The target was a kinesin light chain from Cyanophyceae, possibly a single domain of it.

Target sequence: MDKRLLGDNHPSVALSLNNLAHLYHSQGRYSEAEPLLLEALDLRKRLLGDNHPSVATSLNNLAYLYNSQGRYTEAEPLYLEALDLRKRLLGDNHPDVATSLNNLAALYCYQGRYTEAEPLYLEAIKIATQVLGKNHPDSQTIMENYKTMLSQLRQAELR

Starting minibinder: MPEMRMLFNDGFARPLMRGRLSPEAAERLIRIAEKIVEYWRLYKESPDNPDEYLERIEELFEELQDEIEKALQ

Folding the sequences together gives this model.
Amino acid sequence: MDKRLLGDNHPSVALSLNNLAHLYHSQGRYSEAEPLLLEALDLRKRLLGDNHPSVATSLNNLAYLYNSQGRYTEAEPLYLEALDLRKRLLGDNHPDVATSLNNLAALYCYQGRYTEAEPLYLEAIKIATQVLGKNHPDSQTIMENYKTMLSQLRQAELR
Amino acid sequence: MPEMRMLFNDGFARPLMRGRLSPEAAERLIRIAEKIVEYWRLYKESPDNPDEYLERIEELFEELQDEIEKALQ
């Protein structure tokens, strides 16, 4: 095997770092997950450039880790960058754009920013139902999140 | 407090987020992925960047893919 081809393109390494980080994340091992996601992001930027869909995936996953720890100010710019990249690279009607919209909306909900979250959920629902279908698990997750947001907004308004 | 569910976008990581993976399968996947990361660190730390570490990584990655597919059945 040509060493330059393996050394210059590490998709297996980046995917493995990402997947180990998510296994650790699912076990609540956030301090072990973070350096792996940072390395995956760095590796992808160096090998693929800043404007690549895999970089958007790494940004989303790192933001998700930060969000799980309540580090909302660190998560938000990463979700915004991932959303912007995905819209530019994949088009507005791509399922990954719906994922980014859902995750950013959920971040805003955790901060009580319901008026900022609502349009993002509605756009995510439109994309997911058109592209994946209403019965797809991601479409159902986004719709359930939106219903939960509306309930939280109503409770906040009754105060 | 109700929890909002995030969506994750790497290939085979999505089933992990949905809780479809048994604890035993998760442990097997972790062990394989940890070996991959260890060989990656050895590769980076070696002054000659030996091809055998990259070859071992690719072998382990195929094993990881196979174990994920088994775990999803």

All structures and binding changes here were computed predictions, with nothing measured at the bench.

We began with two binder replacements, L to G at position 7 and F to L at position 61. Loop residue L7 had nestled among target T99, N102, D138, T141 and I142, while F61, in helix 3, covered target S12 and L15. Once these were introduced, the predicted interaction weakened. G7 left that pocket and L61 reached only S12, so either loss of hydrophobic bulk could have mattered.

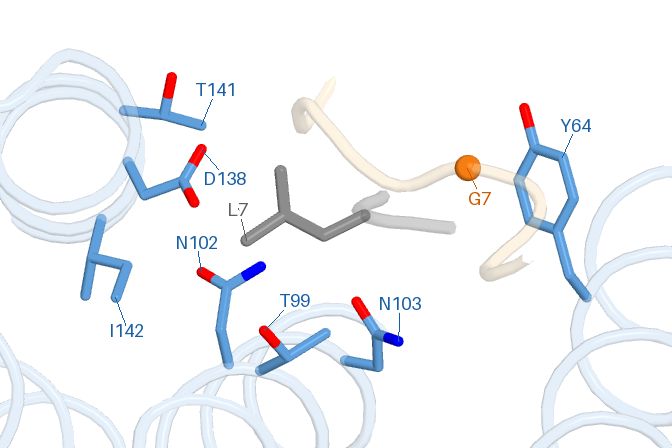
L to G at position 7 near target T99, N102 and I142, with the old side chain gray, the new one orange and target residues blue. The close-ups each come from a single predicted structure, whose polar contacts are dashed; the text counts only contacts that most of the models share.

Round two tried L to Q at position 7, in the same pocket, and W to N at position 40, where the helix 2 tryptophan met target H10, V13, L43 and E39. Introduced into the binder, the pair gave a severely compromised predicted affinity. No reliable pose emerged, although shedding two hydrophobic contacts was a plausible cause.

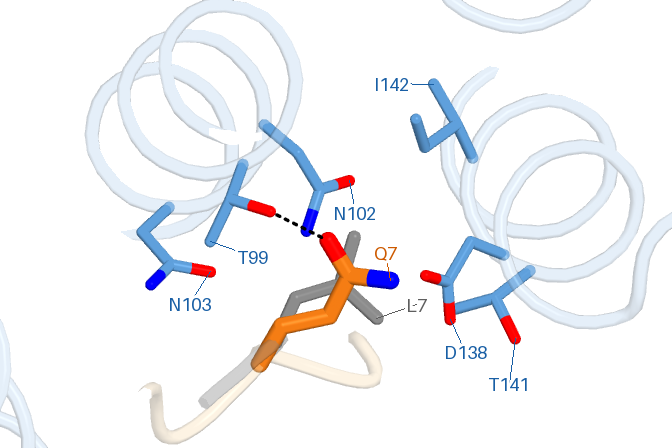
L to Q at position 7, with target T99, N102 and I142.

Next we evaluated D to G at position 10 and E to M at position 34. Loop residue D10 had formed a salt bridge with target R44, and E34, in helix 2, a hydrogen bond with target Y24. This binder was predicted to bind far more weakly than the current lead. Its placement was uncertain, but neither new side chain could have reproduced those polar links.

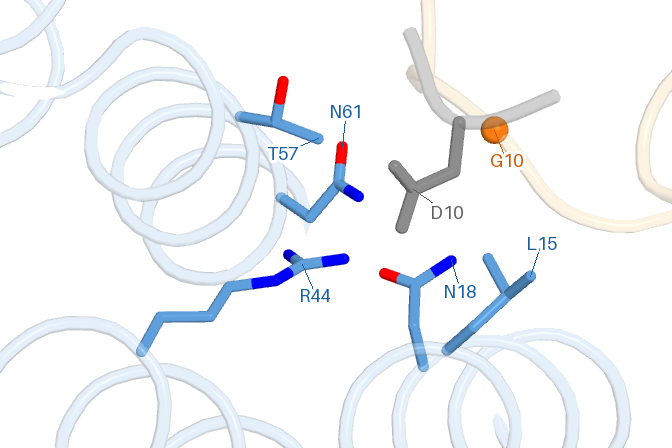
D to G at position 10, with target N18, R44 and T57.

Round four combined L to T at position 7 with F to T at position 8, whose ring had touched target H22 and N61. The resulting binder roughly matched the current lead in predicted binding. T8 made little contact, but T7 hydrogen-bonded to target T99 and kept the backbone bond to N103. Polar bonding may have offset the lost packing.

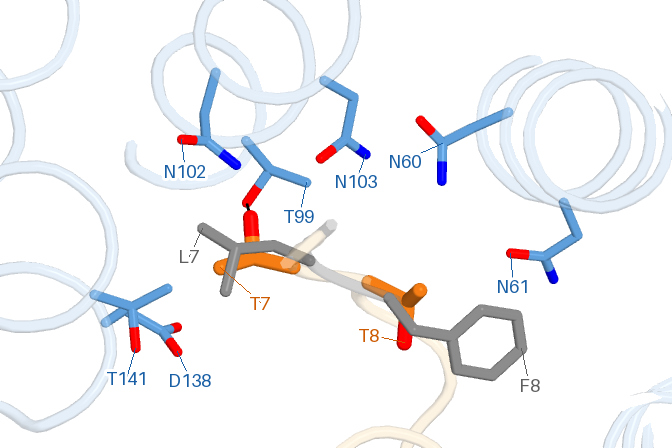
Threonine replacements at positions 7 and 8, with target N61, T99 and N103.

Then came R to V at position 5 and A to I at position 26. Loop residue R5 had paired with target E144, while A26, in helix 2, only grazed target L23. These replacements were expected to raise affinity, and this design became the current lead. V5 kept the backbone bonds to target N102 and N145 and leaned on T141, while I26 reached L23 and Q27. The added hydrophobic contact probably outweighed the lost salt bridge, though neither replacement was tested alone.

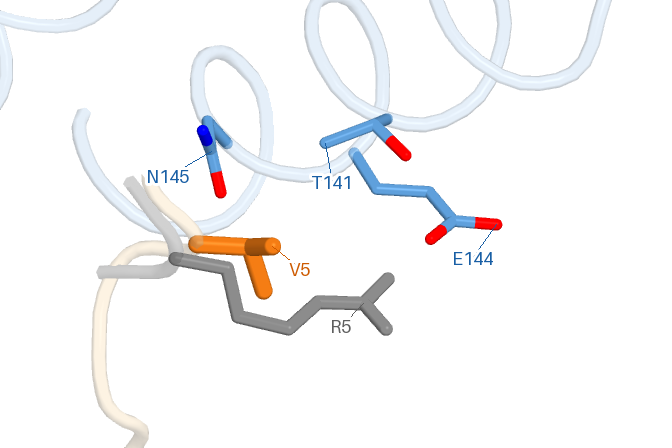
R to V at position 5, with target T141, E144 and N145.

Round six made V to G at position 5, beside target T141, and D to T at position 10, which now hydrogen-bonded to target N18 and N61. With both in place, the modelled interaction weakened. G5 retained its backbone bonds but lost T141, and T10 merely touched N18. Both side chains had plausibly been contributing.

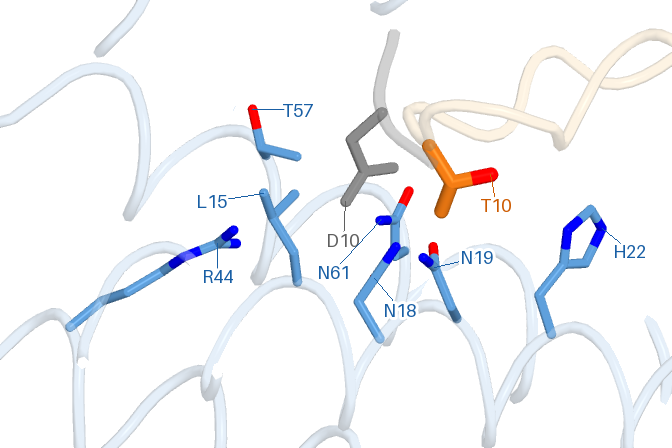
D to T at position 10, with target N18, T57 and N61.

We turned to A to V at position 33, facing target L20, and E to A at position 58, which hydrogen-bonded to target S12. The pair compromised predicted affinity. A58 lost touch with the target. V33 added target S16, but binder I30 and I36 each lost a contact, suggesting that the extra bulk crowded helix 2.

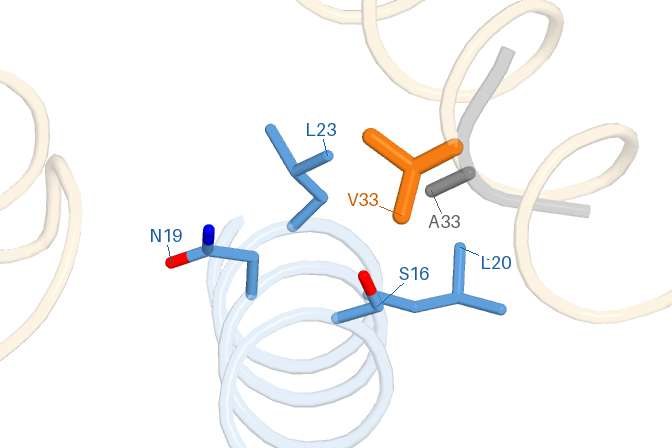
A to V at position 33, with target S16 and L20.

In round eight we evaluated E to N at position 34, against target L20 and Y24, and I to V at position 36, against target S16. Predicted binding was weaker than the current lead's. N34 kept the hydrogen bond to Y24 but no longer lay against it, and V36 still met S16. The shorter side chains perhaps fitted less snugly.

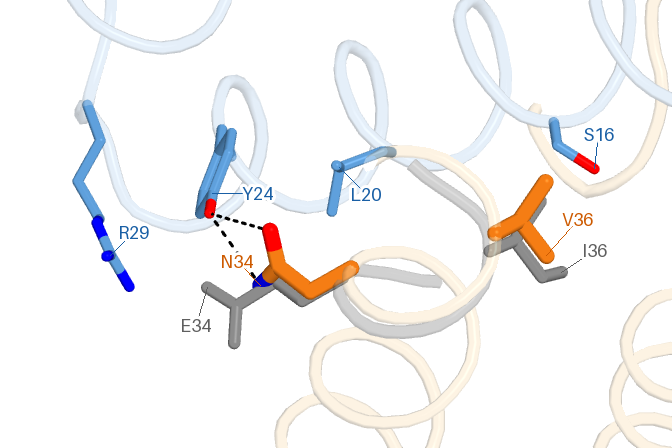
E to N at position 34 and I to V at position 36, with target S16, L20 and Y24.

Round nine paired E to I at position 3, which brushed target Y110, with D to Y at position 10, the partner of target N18 and N61. This binder fell far below the current lead in predicted binding. I3 stayed peripheral and Y10 found no stable contact. A bulky ring probably suited this polar site poorly.

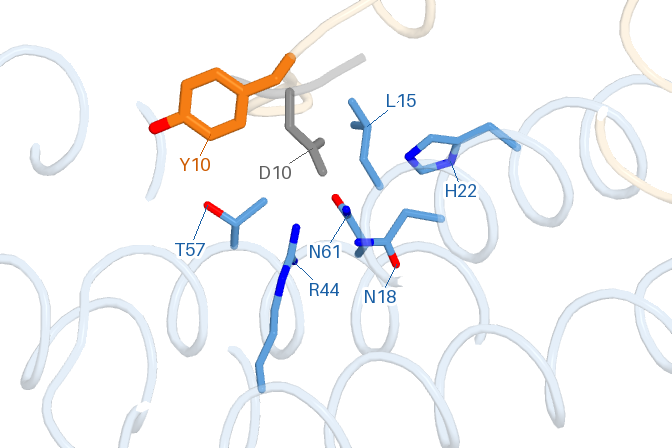
D to Y at position 10, with target N18, R44 and N61.

Next were N to L at position 9, which hydrogen-bonded to target T57, R86 and D96, and L to E at position 29, resting on target L23. They were expected to lower affinity. L9 touched D96 and T99 without those bonds, and E29 set a charge against L23. Either chemical mismatch could have been responsible.

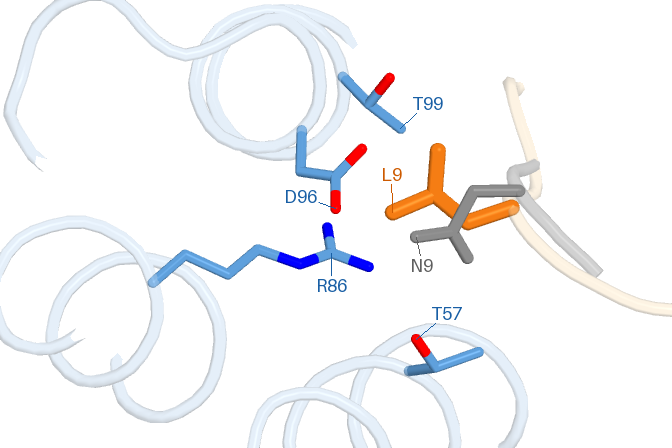
N to L at position 9, with target T57, R86 and D96.

Round eleven brought F to K at position 8, then against target H22 and Y64, and F to I at position 12, against target N19 and L23. Once they were introduced, the predicted interaction strengthened, and this became the current lead. K8 formed a salt bridge with target D96, and I12 kept its neighbors while adding a backbone bond to N19. The loop also settled differently, with binder M4 bonding to target N102 and N145, and M6 filling the pocket originally held by L7. Any of these changes might have helped.

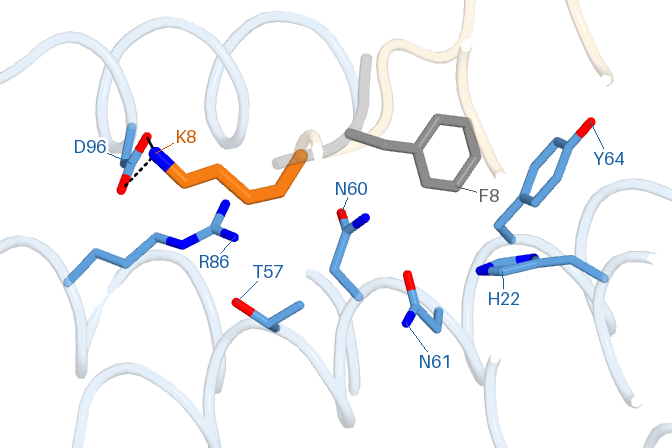
F to K at position 8, with target H22, Y64 and D96.

We then tried L to P at position 7, now beside target Y64, and E to K at position 34, the partner of target Y24. The computed affinity was compromised. The pose shifted, P7 moved to target T57 and N60, and K34 lost Y24. Binder M4 also lost backbone bonds, so proline may have distorted the loop.

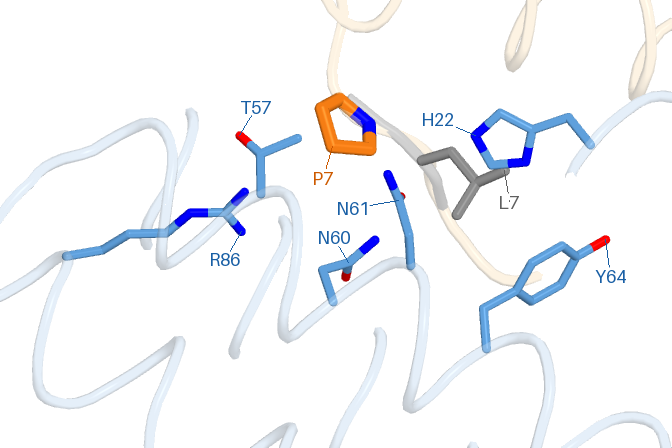
L to P at position 7, with target T57, N60 and Y64.

Round thirteen evaluated L to W at position 16, in helix 1 against target H22 and L23, and F to L at position 61, over target S12 and L15. This binder was predicted to bind much more weakly than the current lead. W16 held no lasting contact, perhaps being too large, and L61 again missed L15.

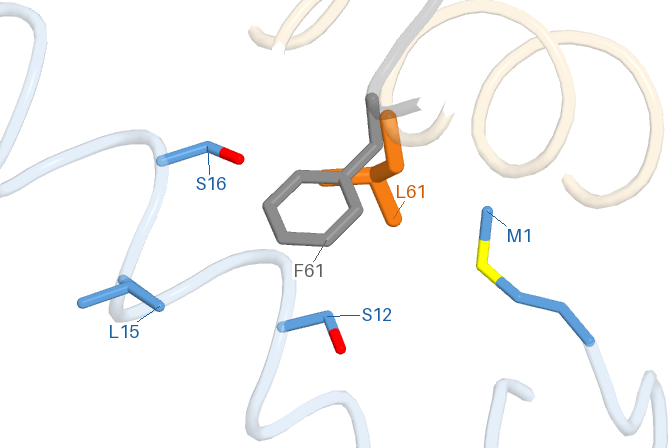
F to L at position 61, with target S12, L15 and S16.

In helix 3 we made I to V at position 57, touching target V13, and E to P at position 58, touching target N9 and S12. This variant about equalled the current lead in predicted binding and was not kept. Both new residues met N9, so the V13 contact and S12 hydrogen bond seemed replaceable.

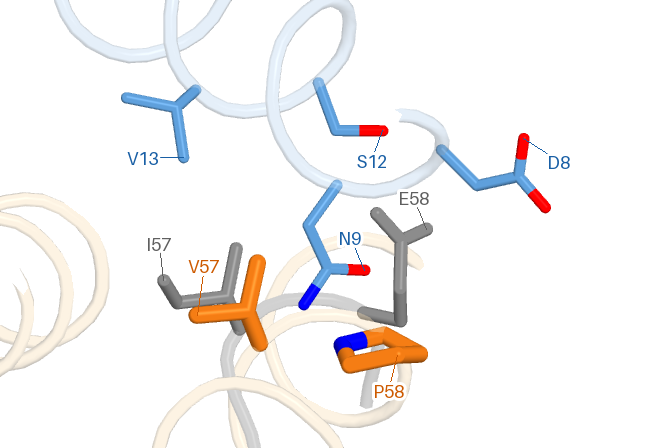
I to V at position 57 and E to P at position 58, with target N9, S12 and V13.

Round fifteen took K to E at position 8, the partner of target D96, and I to N at position 57, against target V13. Affinity was expected to drop. E8 bonded to target N60 instead, and N57 scarcely reached V13. Charge repulsion from D96, or a polar group at a hydrophobic spot, could have explained it.

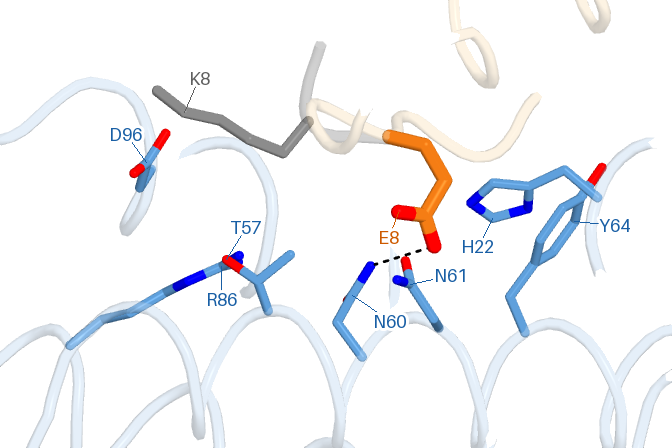
K to E at position 8, with target N60 and D96.

At the binder's N-terminus we tried M to H at position 1, which met target Y110 and Q152, and P to E at position 2, which met target T148. With these introduced, the predicted interaction weakened. H1 disengaged, E2 made only glancing contact, and binder M4 lost two backbone bonds, suggesting a loosened terminus.

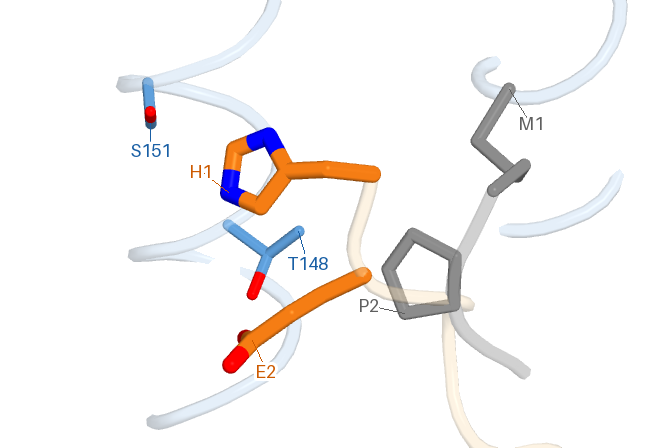
M to H at position 1 and P to E at position 2 near target T148 and S151, with the old binder overlaid on the new pose.

Round seventeen combined P to Y at position 2, beside target T148, with F to Y at position 61, over target S12 and L15. Predicted affinity suffered. Y2 kept T148, while Y61 traded its packing for a hydrogen bond to target S16, possibly a poor exchange.

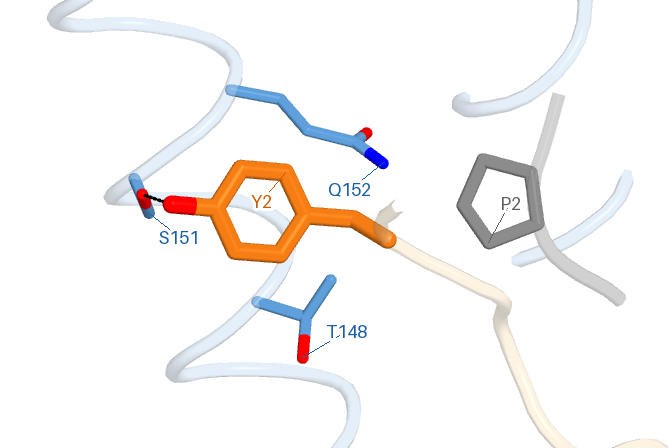
P to Y at position 2 near target T148 and Q152, with the old binder overlaid on the new pose.

We also evaluated L to I at position 7, against target Y64, and E to P at position 34, against target L20 and Y24. Binding was predicted to be far weaker than the current lead's. I7 kept Y64, but P34 lost Y24, and a proline within helix 2 likely disturbed its backbone.

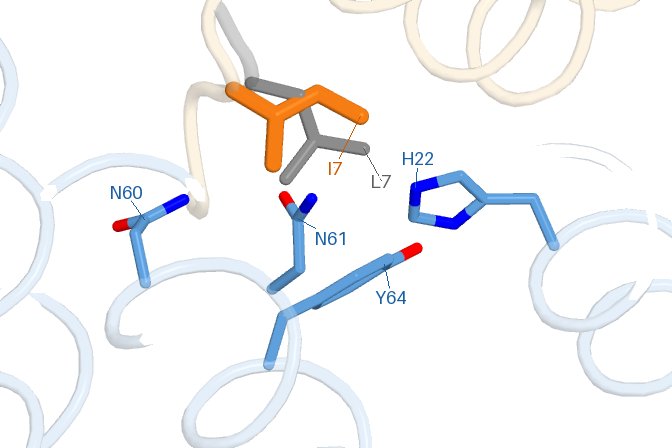
L to I at position 7, with target N61 and Y64.

Round nineteen tried M to E at position 1, touching target Y110 and Q152, and L to F at position 64, which skimmed target S16 and N19. This binder performed much like the current lead in predicted binding and was not adopted. E1 retained Y110 and F64 gained N19 and L23, but binder I26 and I30 lost contacts, perhaps cancelling the gain.

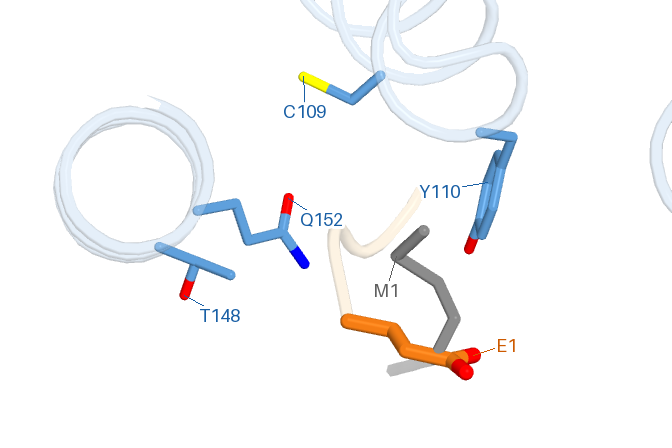
M to E at position 1, with target Y110 and Q152.

The best design overall was therefore that of round eleven, carrying V5, K8, I12 and I26. It was predicted to bind far better than the start, with a confidently modelled interface.

Final sequence: MPEMVMLKNDGIARPLMRGRLSPEAIERLIRIAEKIVEYWRLYKESPDNPDEYLERIEELFEELQDEIEKALQ

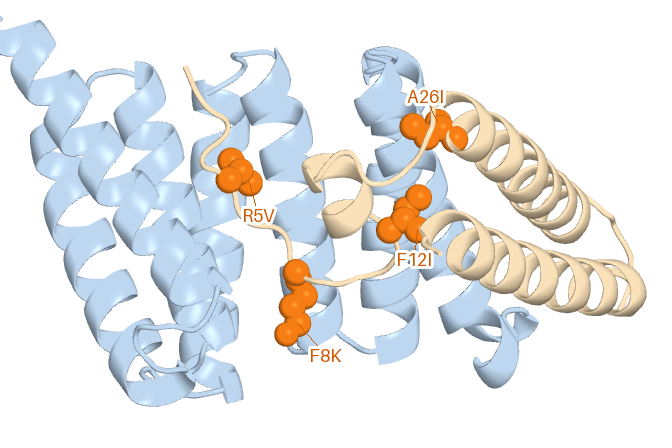
The final complex, with the target pale blue, the binder pale orange and side chains differing from the start as orange spheres.

So what did this target want? With replacements always paired, individual preferences remained inferences. The predictions favored an extended binder loop with backbone bonds to target N102, N103 and N145, and methionines at 4 and 6 against target Y110 and I142 respectively. They favored valine at 5, a positive charge at 8 for target D96, and aspartate at 10 near target R44.

Along the target's first helix, they favored aliphatic binder residues at 12, 16, 26, 29, 30 and 37 covering target L17, L20 and L23, with a small alanine at 33. Binder E34 bonded to target Y24, W40 covered V13 and L43, and F61 covered L15. The predictions argued against replacing binder D10, E34 or F61, and against extra bulk at 16, a negative charge at 8, or proline in the middle of helix 2.